# Shaping a nanobody against lysozyme

A phenylalanine on a helix of lysozyme offers its aromatic ring to a binder, with a glutamate beside it and an asparagine nearby. Our target is this enzyme from Enterobacteriaceae, possibly a single domain of it, and our binder is a 116-residue nanobody. All structures and binding outcomes here are computed, not measured.

Target sequence: MQISNNGIALIKRFEGCRLTAYPDPGTGGDPWTIGYGWTGKVDGKPIKPGMKIDDATADRLLRTGVVSFDQAVSKMLKVSVTQNQYDALVSLAYNIGTRALSTSTLMKKLNAGDVKGKRRLSTVWQILIFLRG

Starting nanobody: QVQLVESGGGLVQPRGSLRLSCAASGFDFSSFLFSWYRQAPGKEREMVSTISSKTGKPNYSDSVKGRFTISRDNAKNTVYLHMNSLKPEDTAVYYCNALNEALSPWGQGTQVTVSS

Structure prediction before any mutation:
Amino acid sequence: MQISNNGIALIKRFEGCRLTAYPDPGTGGDPWTIGYGWTGKVDGKPIKPGMKIDDATADRLLRTGVVSFDQAVSKMLKVSVTQNQYDALVSLAYNIGTRALSTSTLMKKLNAGDVKGKRRLSTVWQILIFLRG
Amino acid sequence: QVQLVESGGGLVQPRGSLRLSCAASGFDFSSFLFSWYRQAPGKEREMVSTISSKTGKPNYSDSVKGRFTISRDNAKNTVYLHMNSLKPEDTAVYYCNALNEALSPWGQGTQVTVSS
């Protein structure tokens, strides 16, 4: 499966977009962030204070950056899910990281076919839909 | 496993303020997606607010937007819900949860009562 355009929209809503680089709220420094939660390089350059991008660049960074998360979720998922559930998993992976998702109780229960795992995934989807308004 | 303990509830007059705390213990606090929920008597539990682990972006339900503020302090492993302009409709038990470990039992919560 691949993330849909609805999945991209969910990530955009949940993370928000900032066009000027900002420091991590928890540390007051690294990792510097821009766009939709992007912490990697921007056109080969590290993010630093004062860096600015436009909306088109922010969208490109997200769509390019999500590919690795999309591939990781596709690989770690061992059961059938709906497109909405898949998009929610990729959104969660983008938020918490692929390692945290792969070792999560959510993923373990989901791959075991556990009803609680599917119920929790529906909860993640409901949270993301809830925040759209 | 992650353990979450809510505190800071109490009885408050309308238009009053409270700060709720959610103390977390466990592995890697910074990688968890935290949310506040509430449940009034006879109603279903509803999400109130969440905070992105990646960007720190707060998100709110329409019923609390502009009155409540969620924040996190990674140094103290704590998530806060600052509640201002409280209304009788805000009366509920408030719970926090980490969504990536959401199969853990809900905590006891903390009671918030806004007198009429």

Numbering runs sequentially along each chain rather than by an antibody scheme. At the start, the nanobody's CDR1 and CDR2 loops meet the target around that ring, Phe14, while CDR3 reaches toward Thr105, Arg120 and Ile127.

Each step mutates the template, meaning the best design so far, and is judged against it. Mutated residues belong to the nanobody, and the residues they touch belong to lysozyme.

## N100F

Asn100 in CDR3 rests against Ile96. With phenylalanine in its place, predicted affinity falls, and the model cannot place the nanobody reliably. A hydrophobic ring might seem a natural partner for isoleucine, but it may need more room than this spot offers.

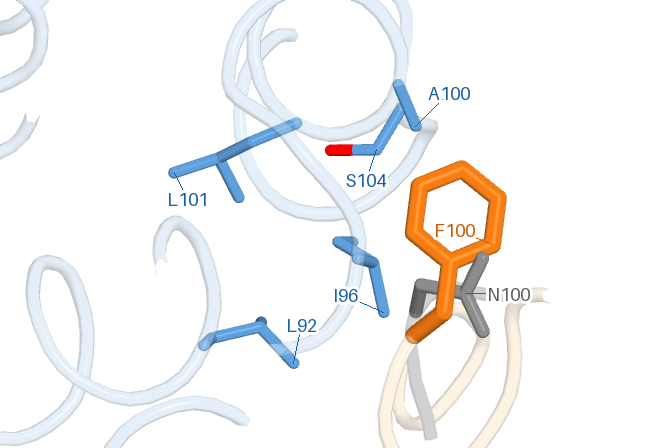
N100F near target Leu92, Ile96 and Ser104, with the old side chain in gray, the new one in orange and target residues in blue. These views use one predicted model apiece and draw its polar contacts as dashes; the discussion ignores those that don't recur across predictions.

## A102L

Ala102 in CDR3 lies against Arg120 and hydrogen-bonds to it through its own backbone. Leucine leaves predicted affinity essentially unchanged. It touches Thr123 instead of Arg120, while nanobody Ser53 adds a backbone hydrogen bond to Asn95. The exchange appears roughly even, and the template stays.

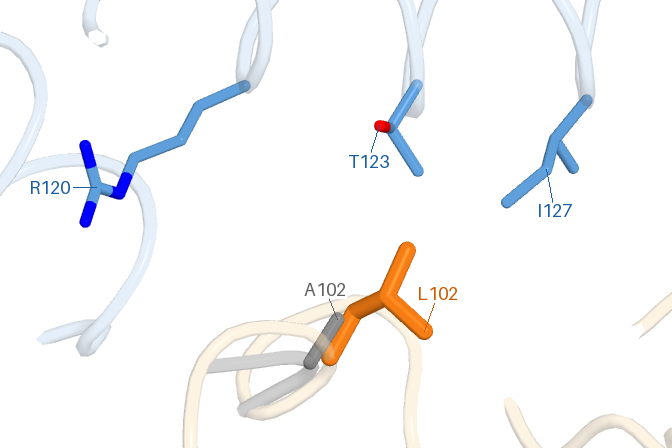
A102L with target Arg120, Thr123 and Ile127.

## S52L+N59D

Both positions are in CDR2. Ser52 touches Phe14 and hydrogen-bonds to Glu15 and Asn95, while Asn59 bonds to the Phe14 backbone and contacts Leu131. The result is a large predicted loss, with no dependable binding geometry. Neither new side chain can donate a hydrogen bond, which may matter, though their effects are not separated here.

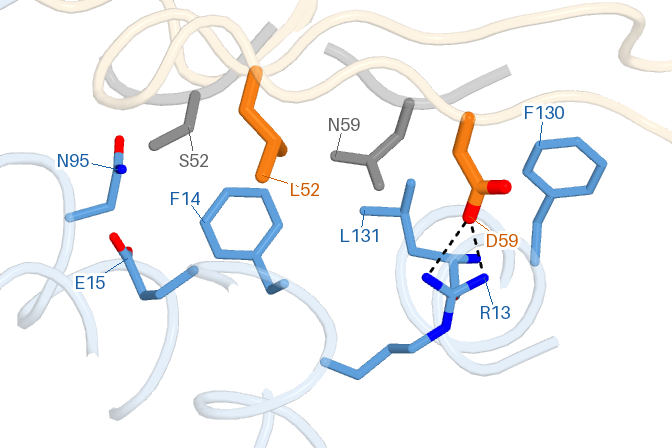
S52L+N59D with target Phe14, Glu15, Asn95 and Leu131.

## S53L+L99Y

Ser53 in CDR2 hydrogen-bonds to both the side chain and backbone of Asn95. Leu99 in CDR3 nestles against Val124 and Ile127. Predicted affinity falls sharply, and the complex becomes uncertain. Losing the serine hydroxyl or forcing a polar ring into an aliphatic patch could each be responsible.

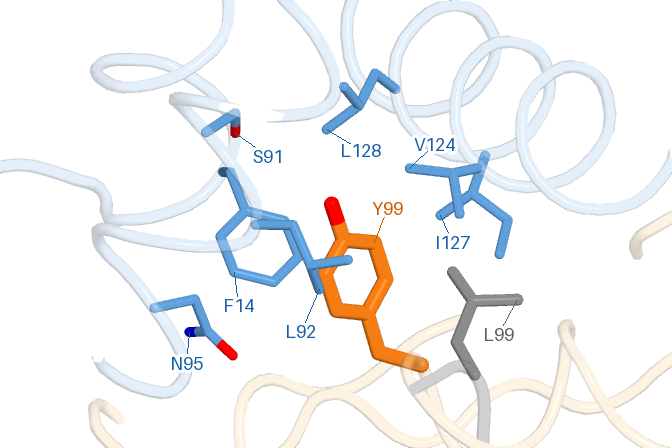
L99Y with target Leu92, Val124 and Ile127.

## S52D+L99F

This step alters Ser52, the partner of Glu15 and Asn95, together with Leu99, which meets Val124 and Ile127. The variant is much less likely to bind, by the model, and has no trustworthy placement. Aspartate would bring a negative charge close to Glu15, and phenylalanine may crowd the leucine's site.

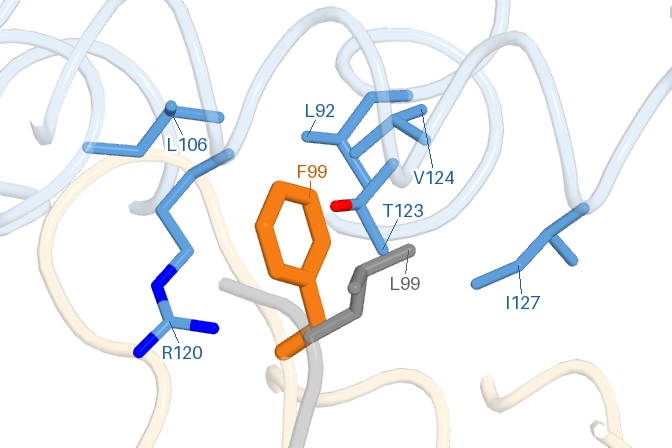
L99F near target Leu92, Val124 and Ile127, with the variant laid onto the earlier design's pose.

## L99F+A102L

Here both mutations enlarge CDR3 residues: Leu99 against Val124 and Ile127, and Ala102 against Arg120. The predicted effect is strongly negative, and no convincing complex emerges. Since A102L alone was neutral, suspicion falls on Phe99 or on the combined bulk. A rigid ring probably fits less readily here than a branched chain.

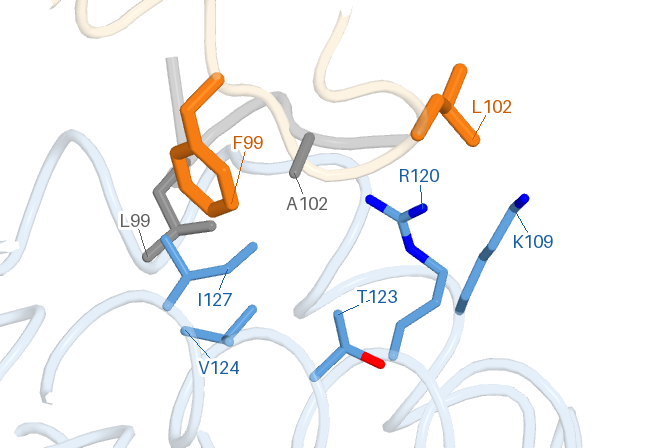
L99F+A102L with target Arg120, Val124 and Ile127.

## N59D

Asn59, which bonds to the Phe14 backbone and touches Leu131, now changes alone. The mutation is predicted to be harmful, though less so than S52L+N59D, and the binding mode is unresolved. Aspartate has nearly the same shape as asparagine, so chemistry is the likely cause: it cannot donate to a backbone carbonyl, and it puts charge beside a leucine.

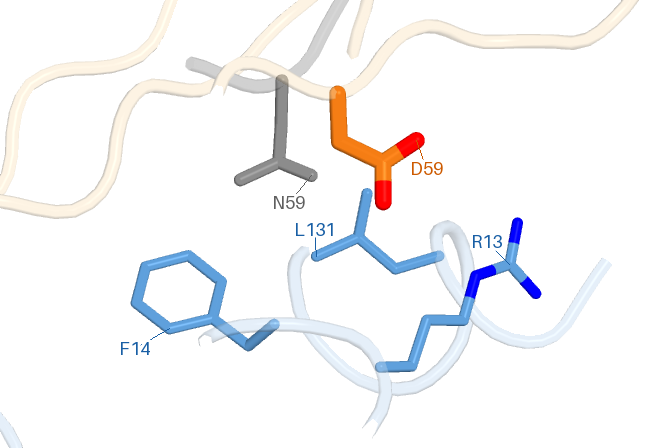
N59D with target Arg13, Phe14 and Leu131.

## L33Y+E101R

Leu33 in CDR1 sits against Phe14, and Glu101 in CDR3 hydrogen-bonds to Thr105. Together the mutations bring a heavy predicted loss and leave the nanobody's position in doubt. Tyrosine may crowd Phe14, while arginine could be repelled by the target's Arg120.

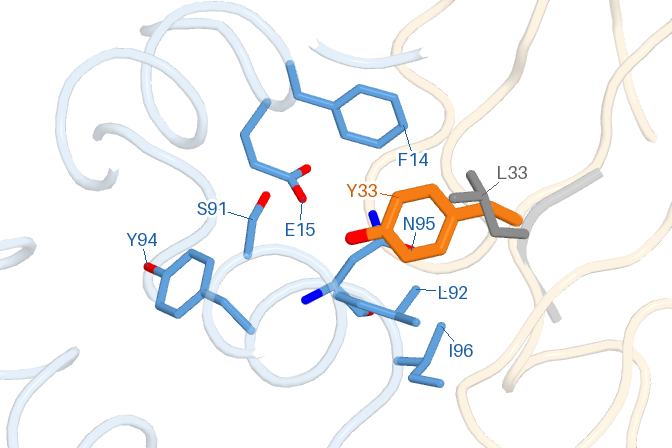
L33Y near target Phe14 and Asn95, with the variant laid onto the earlier design's pose.

## K57W

Lys57 in CDR2 runs along Glu15 and Gly16 and hydrogen-bonds to the Arg13 backbone. With tryptophan, predicted affinity rises, and this variant becomes the template.

The indole keeps the contacts with Glu15 and Gly16 and extends to Arg18. Nanobody Asn59 switches its hydrogen bond from the Phe14 backbone to that of Arg13, while Thr50 loses its packing on Phe14 and Ser53 its bond to the Asn95 backbone. The gain plausibly comes from covering the target loop with a flat ring, since glycine has no side chain to obstruct it. Removing a positive charge near Arg18 may also help.

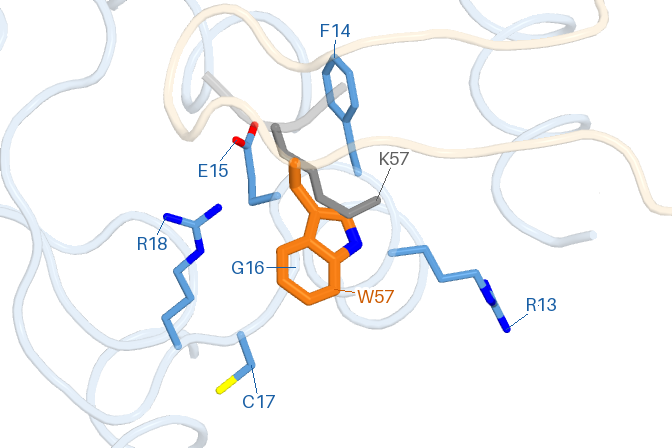
K57W with target Glu15, Gly16 and Arg18.

## K54R+E101D

In the new template, Lys54 in CDR2 contacts Glu15, Gly37, Tyr94 and Asn95, bonding to the Tyr94 backbone. Glu101 touches Ser104 and bonds to the Thr105 backbone and, through its own backbone, to Arg120. These charge-preserving mutations give a predicted gain, and both are carried forward.

Arg54 hydrogen-bonds to the backbone of Gly37 as well as Tyr94, and Asp101 bonds to Thr105 and forms a salt bridge with Arg120. Elsewhere, nanobody Leu33 reaches Ile127 and Asn59 loses its bond to Arg13. Arginine's broad array of donors and aspartate's shorter reach may both improve the polar fit, but neither can be credited alone.

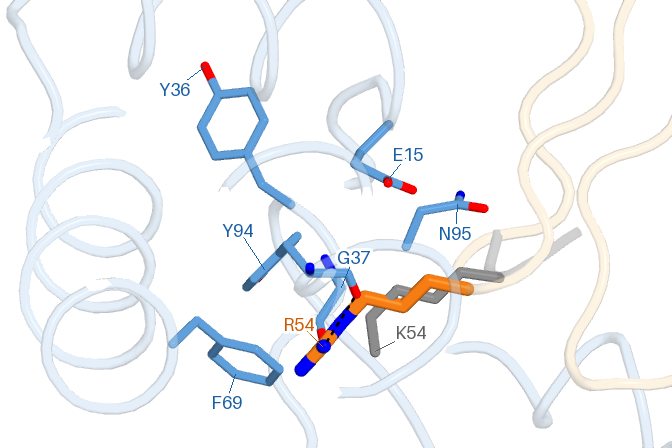
K54R with target Gly37, Tyr94 and Asn95.

## L33F+S52Y

Leu33 now touches Phe14 and Ile127, while Ser52 touches Phe14 and bonds to Glu15 and Asn95. Making both aromatic is predicted to be very harmful, and the model settles on no clear complex. The added rings probably overfill the space around Phe14.

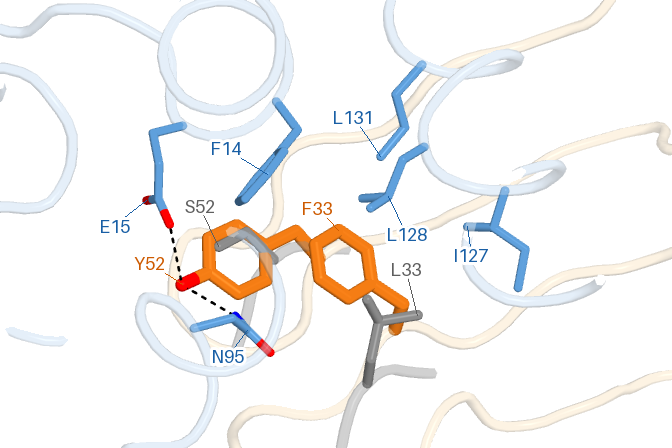
L33F+S52Y with target Phe14, Glu15, Asn95 and Ile127.

## L33N+R54G

This step replaces Leu33, against Phe14 and Ile127, and Arg54, bonded to the backbones of Gly37 and Tyr94. Predicted affinity falls steeply, with no credible arrangement of the partners. Glycine removes all of the arginine's side-chain interactions, and asparagine puts a polar group against a hydrophobic surface. Either could be costly.

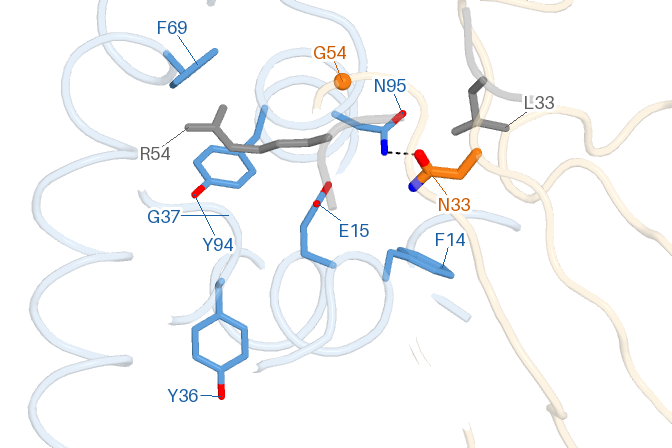
L33N+R54G with target Phe14, Gly37 and Tyr94.

## A102L

Ala102 still rests on Arg120 in the current template. Leucine is again predicted to be harmless, without being helpful, and is not kept. This time it touches Thr105, Leu106 and Arg120, but nanobody Leu33 loses Ile127, Ser52 loses Phe14, and Leu103 trades Thr123 for Thr105. Local gains seem to be offset across the interface.

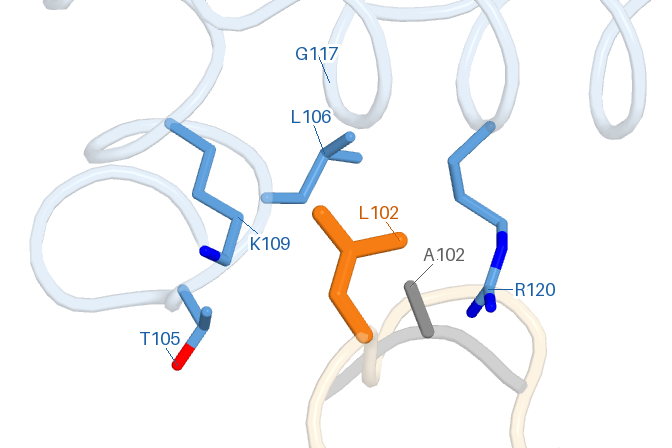
A102L with target Thr105, Leu106 and Arg120.

## T50L

Thr50 in CDR2 only grazes Phe14, Ile127 and Leu131. The predicted effect of leucine is neutral, so the template stands. Leu50 settles against Phe14 and Phe130, and nanobody Asn59 regains its bond to Arg13. However, nanobody Leu33, Ser52 and Leu99 lose contact with Ile127, Phe14 and Val124 respectively, which may cancel the benefit.

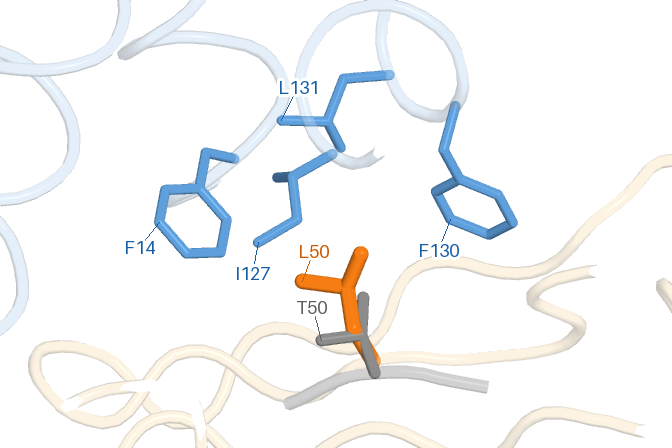
T50L with target Phe14, Ile127, Phe130 and Leu131.

## L33P+T50L

The same mutation of the loosely fitting Thr50 is now paired with proline in place of Leu33, which touches Phe14 and Ile127. This variant is more likely to bind, by the model, and becomes the template.

Pro33 contacts Phe14 and Asn95, and Leu50 contacts Phe14, Phe130 and Leu131. Nanobody Phe32 reaches Ile96 and Asn59 bonds to the Arg13 backbone, although Leu99 loses Val124. Because T50L alone was neutral, proline makes the difference, at least alongside Leu50. Its compact, nonpolar ring may leave room for the leucine or steady CDR1.

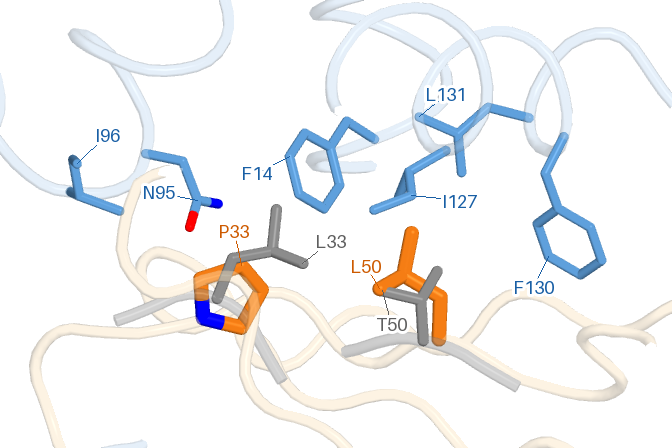
L33P+T50L with target Phe14, Asn95, Phe130 and Leu131.

## S52F+W57S

Ser52 retains its contacts with Phe14, Glu15 and Asn95, and Trp57 covers Glu15, Gly16 and Arg18. A large predicted loss follows, and the docking is unreliable. The pair probably crowds a snug polar site while uncovering the target loop.

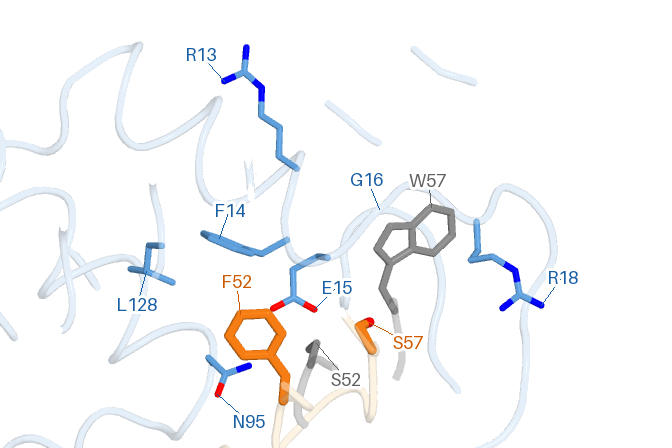
S52F+W57S with target Phe14, Glu15, Gly16 and Arg18.

## S52N+L99Y

Ser52 touches Phe14 and bonds to Glu15 and Asn95, while Leu99 now lies against Leu92 and Ile127. The predicted effect is severely negative.

Asn52 bonds to Asn95 and the Phe14 backbone but no longer to Glu15, and Tyr99 hardly reaches Leu92 and Ile127. Nanobody Arg54 gains a bond to target Thr33, but Phe32 loses Ile96, Pro33 loses Asn95, and Ser53 loses its bond to the Asn95 backbone. The larger side chains appear to unseat their neighbors.

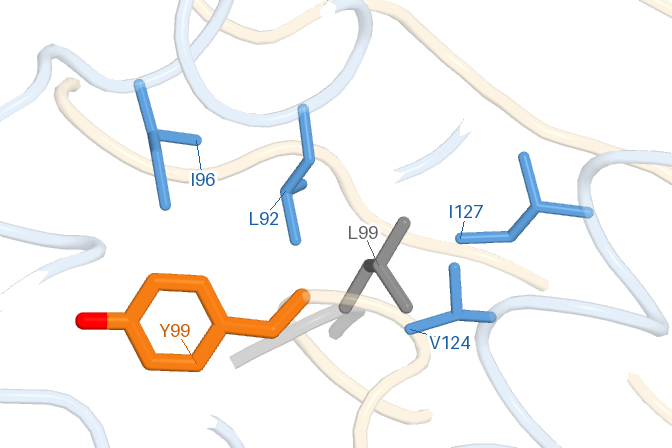
L99Y with target Leu92, Val124 and Ile127.

## What this target wants

The best design carries L33P+T50L+K54R+K57W+E101D. Its modelled interface is confident, and it is predicted to bind far better than the starting nanobody.

Final nanobody: QVQLVESGGGLVQPRGSLRLSCAASGFDFSSFPFSWYRQAPGKEREMVSLISSRTGWPNYSDSVKGRFTISRDNAKNTVYLHMNSLKPEDTAVYYCNALNDALSPWGQGTQVTVSS

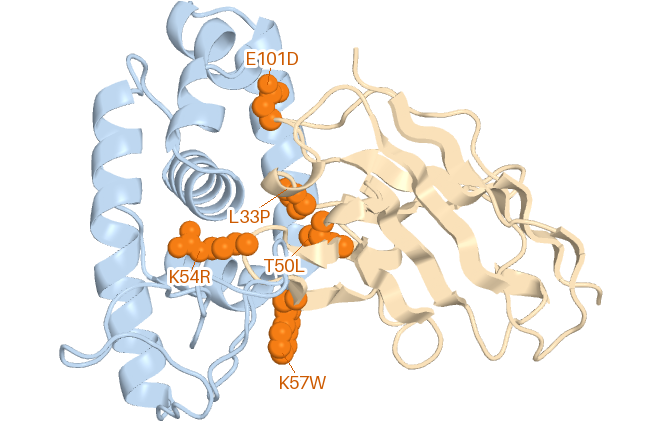
The final complex, with the target in pale blue, the nanobody in pale orange and side chains that differ from the start as orange spheres.

The predictions favor compact hydrophobic residues around target Phe14 and the helix bearing Ile127, Phe130 and Leu131. Nanobody Pro33, Leu50 and Leu99 supply these, supported by framework Met47. The one aromatic addition with a predicted gain is Trp57, over the target's Gly16 and Arg18.

They also favor well-placed hydrogen-bond donors: nanobody Ser52, Ser53 and Thr55 for Glu15 and Asn95, Arg54 for the Gly37 and Tyr94 backbones, and Asn59 for the Arg13 backbone. A short acidic residue at nanobody position 101 suits Thr105, although its salt bridge to Arg120 is absent from the final model. Position 102 accepts alanine or leucine about equally.

In the nanobody, the predictions disfavor aspartate at 59 and phenylalanine at 100. They also argue against replacing Ser52 or putting aromatic rings at 33 or 99, though those mutations were tested only in pairs.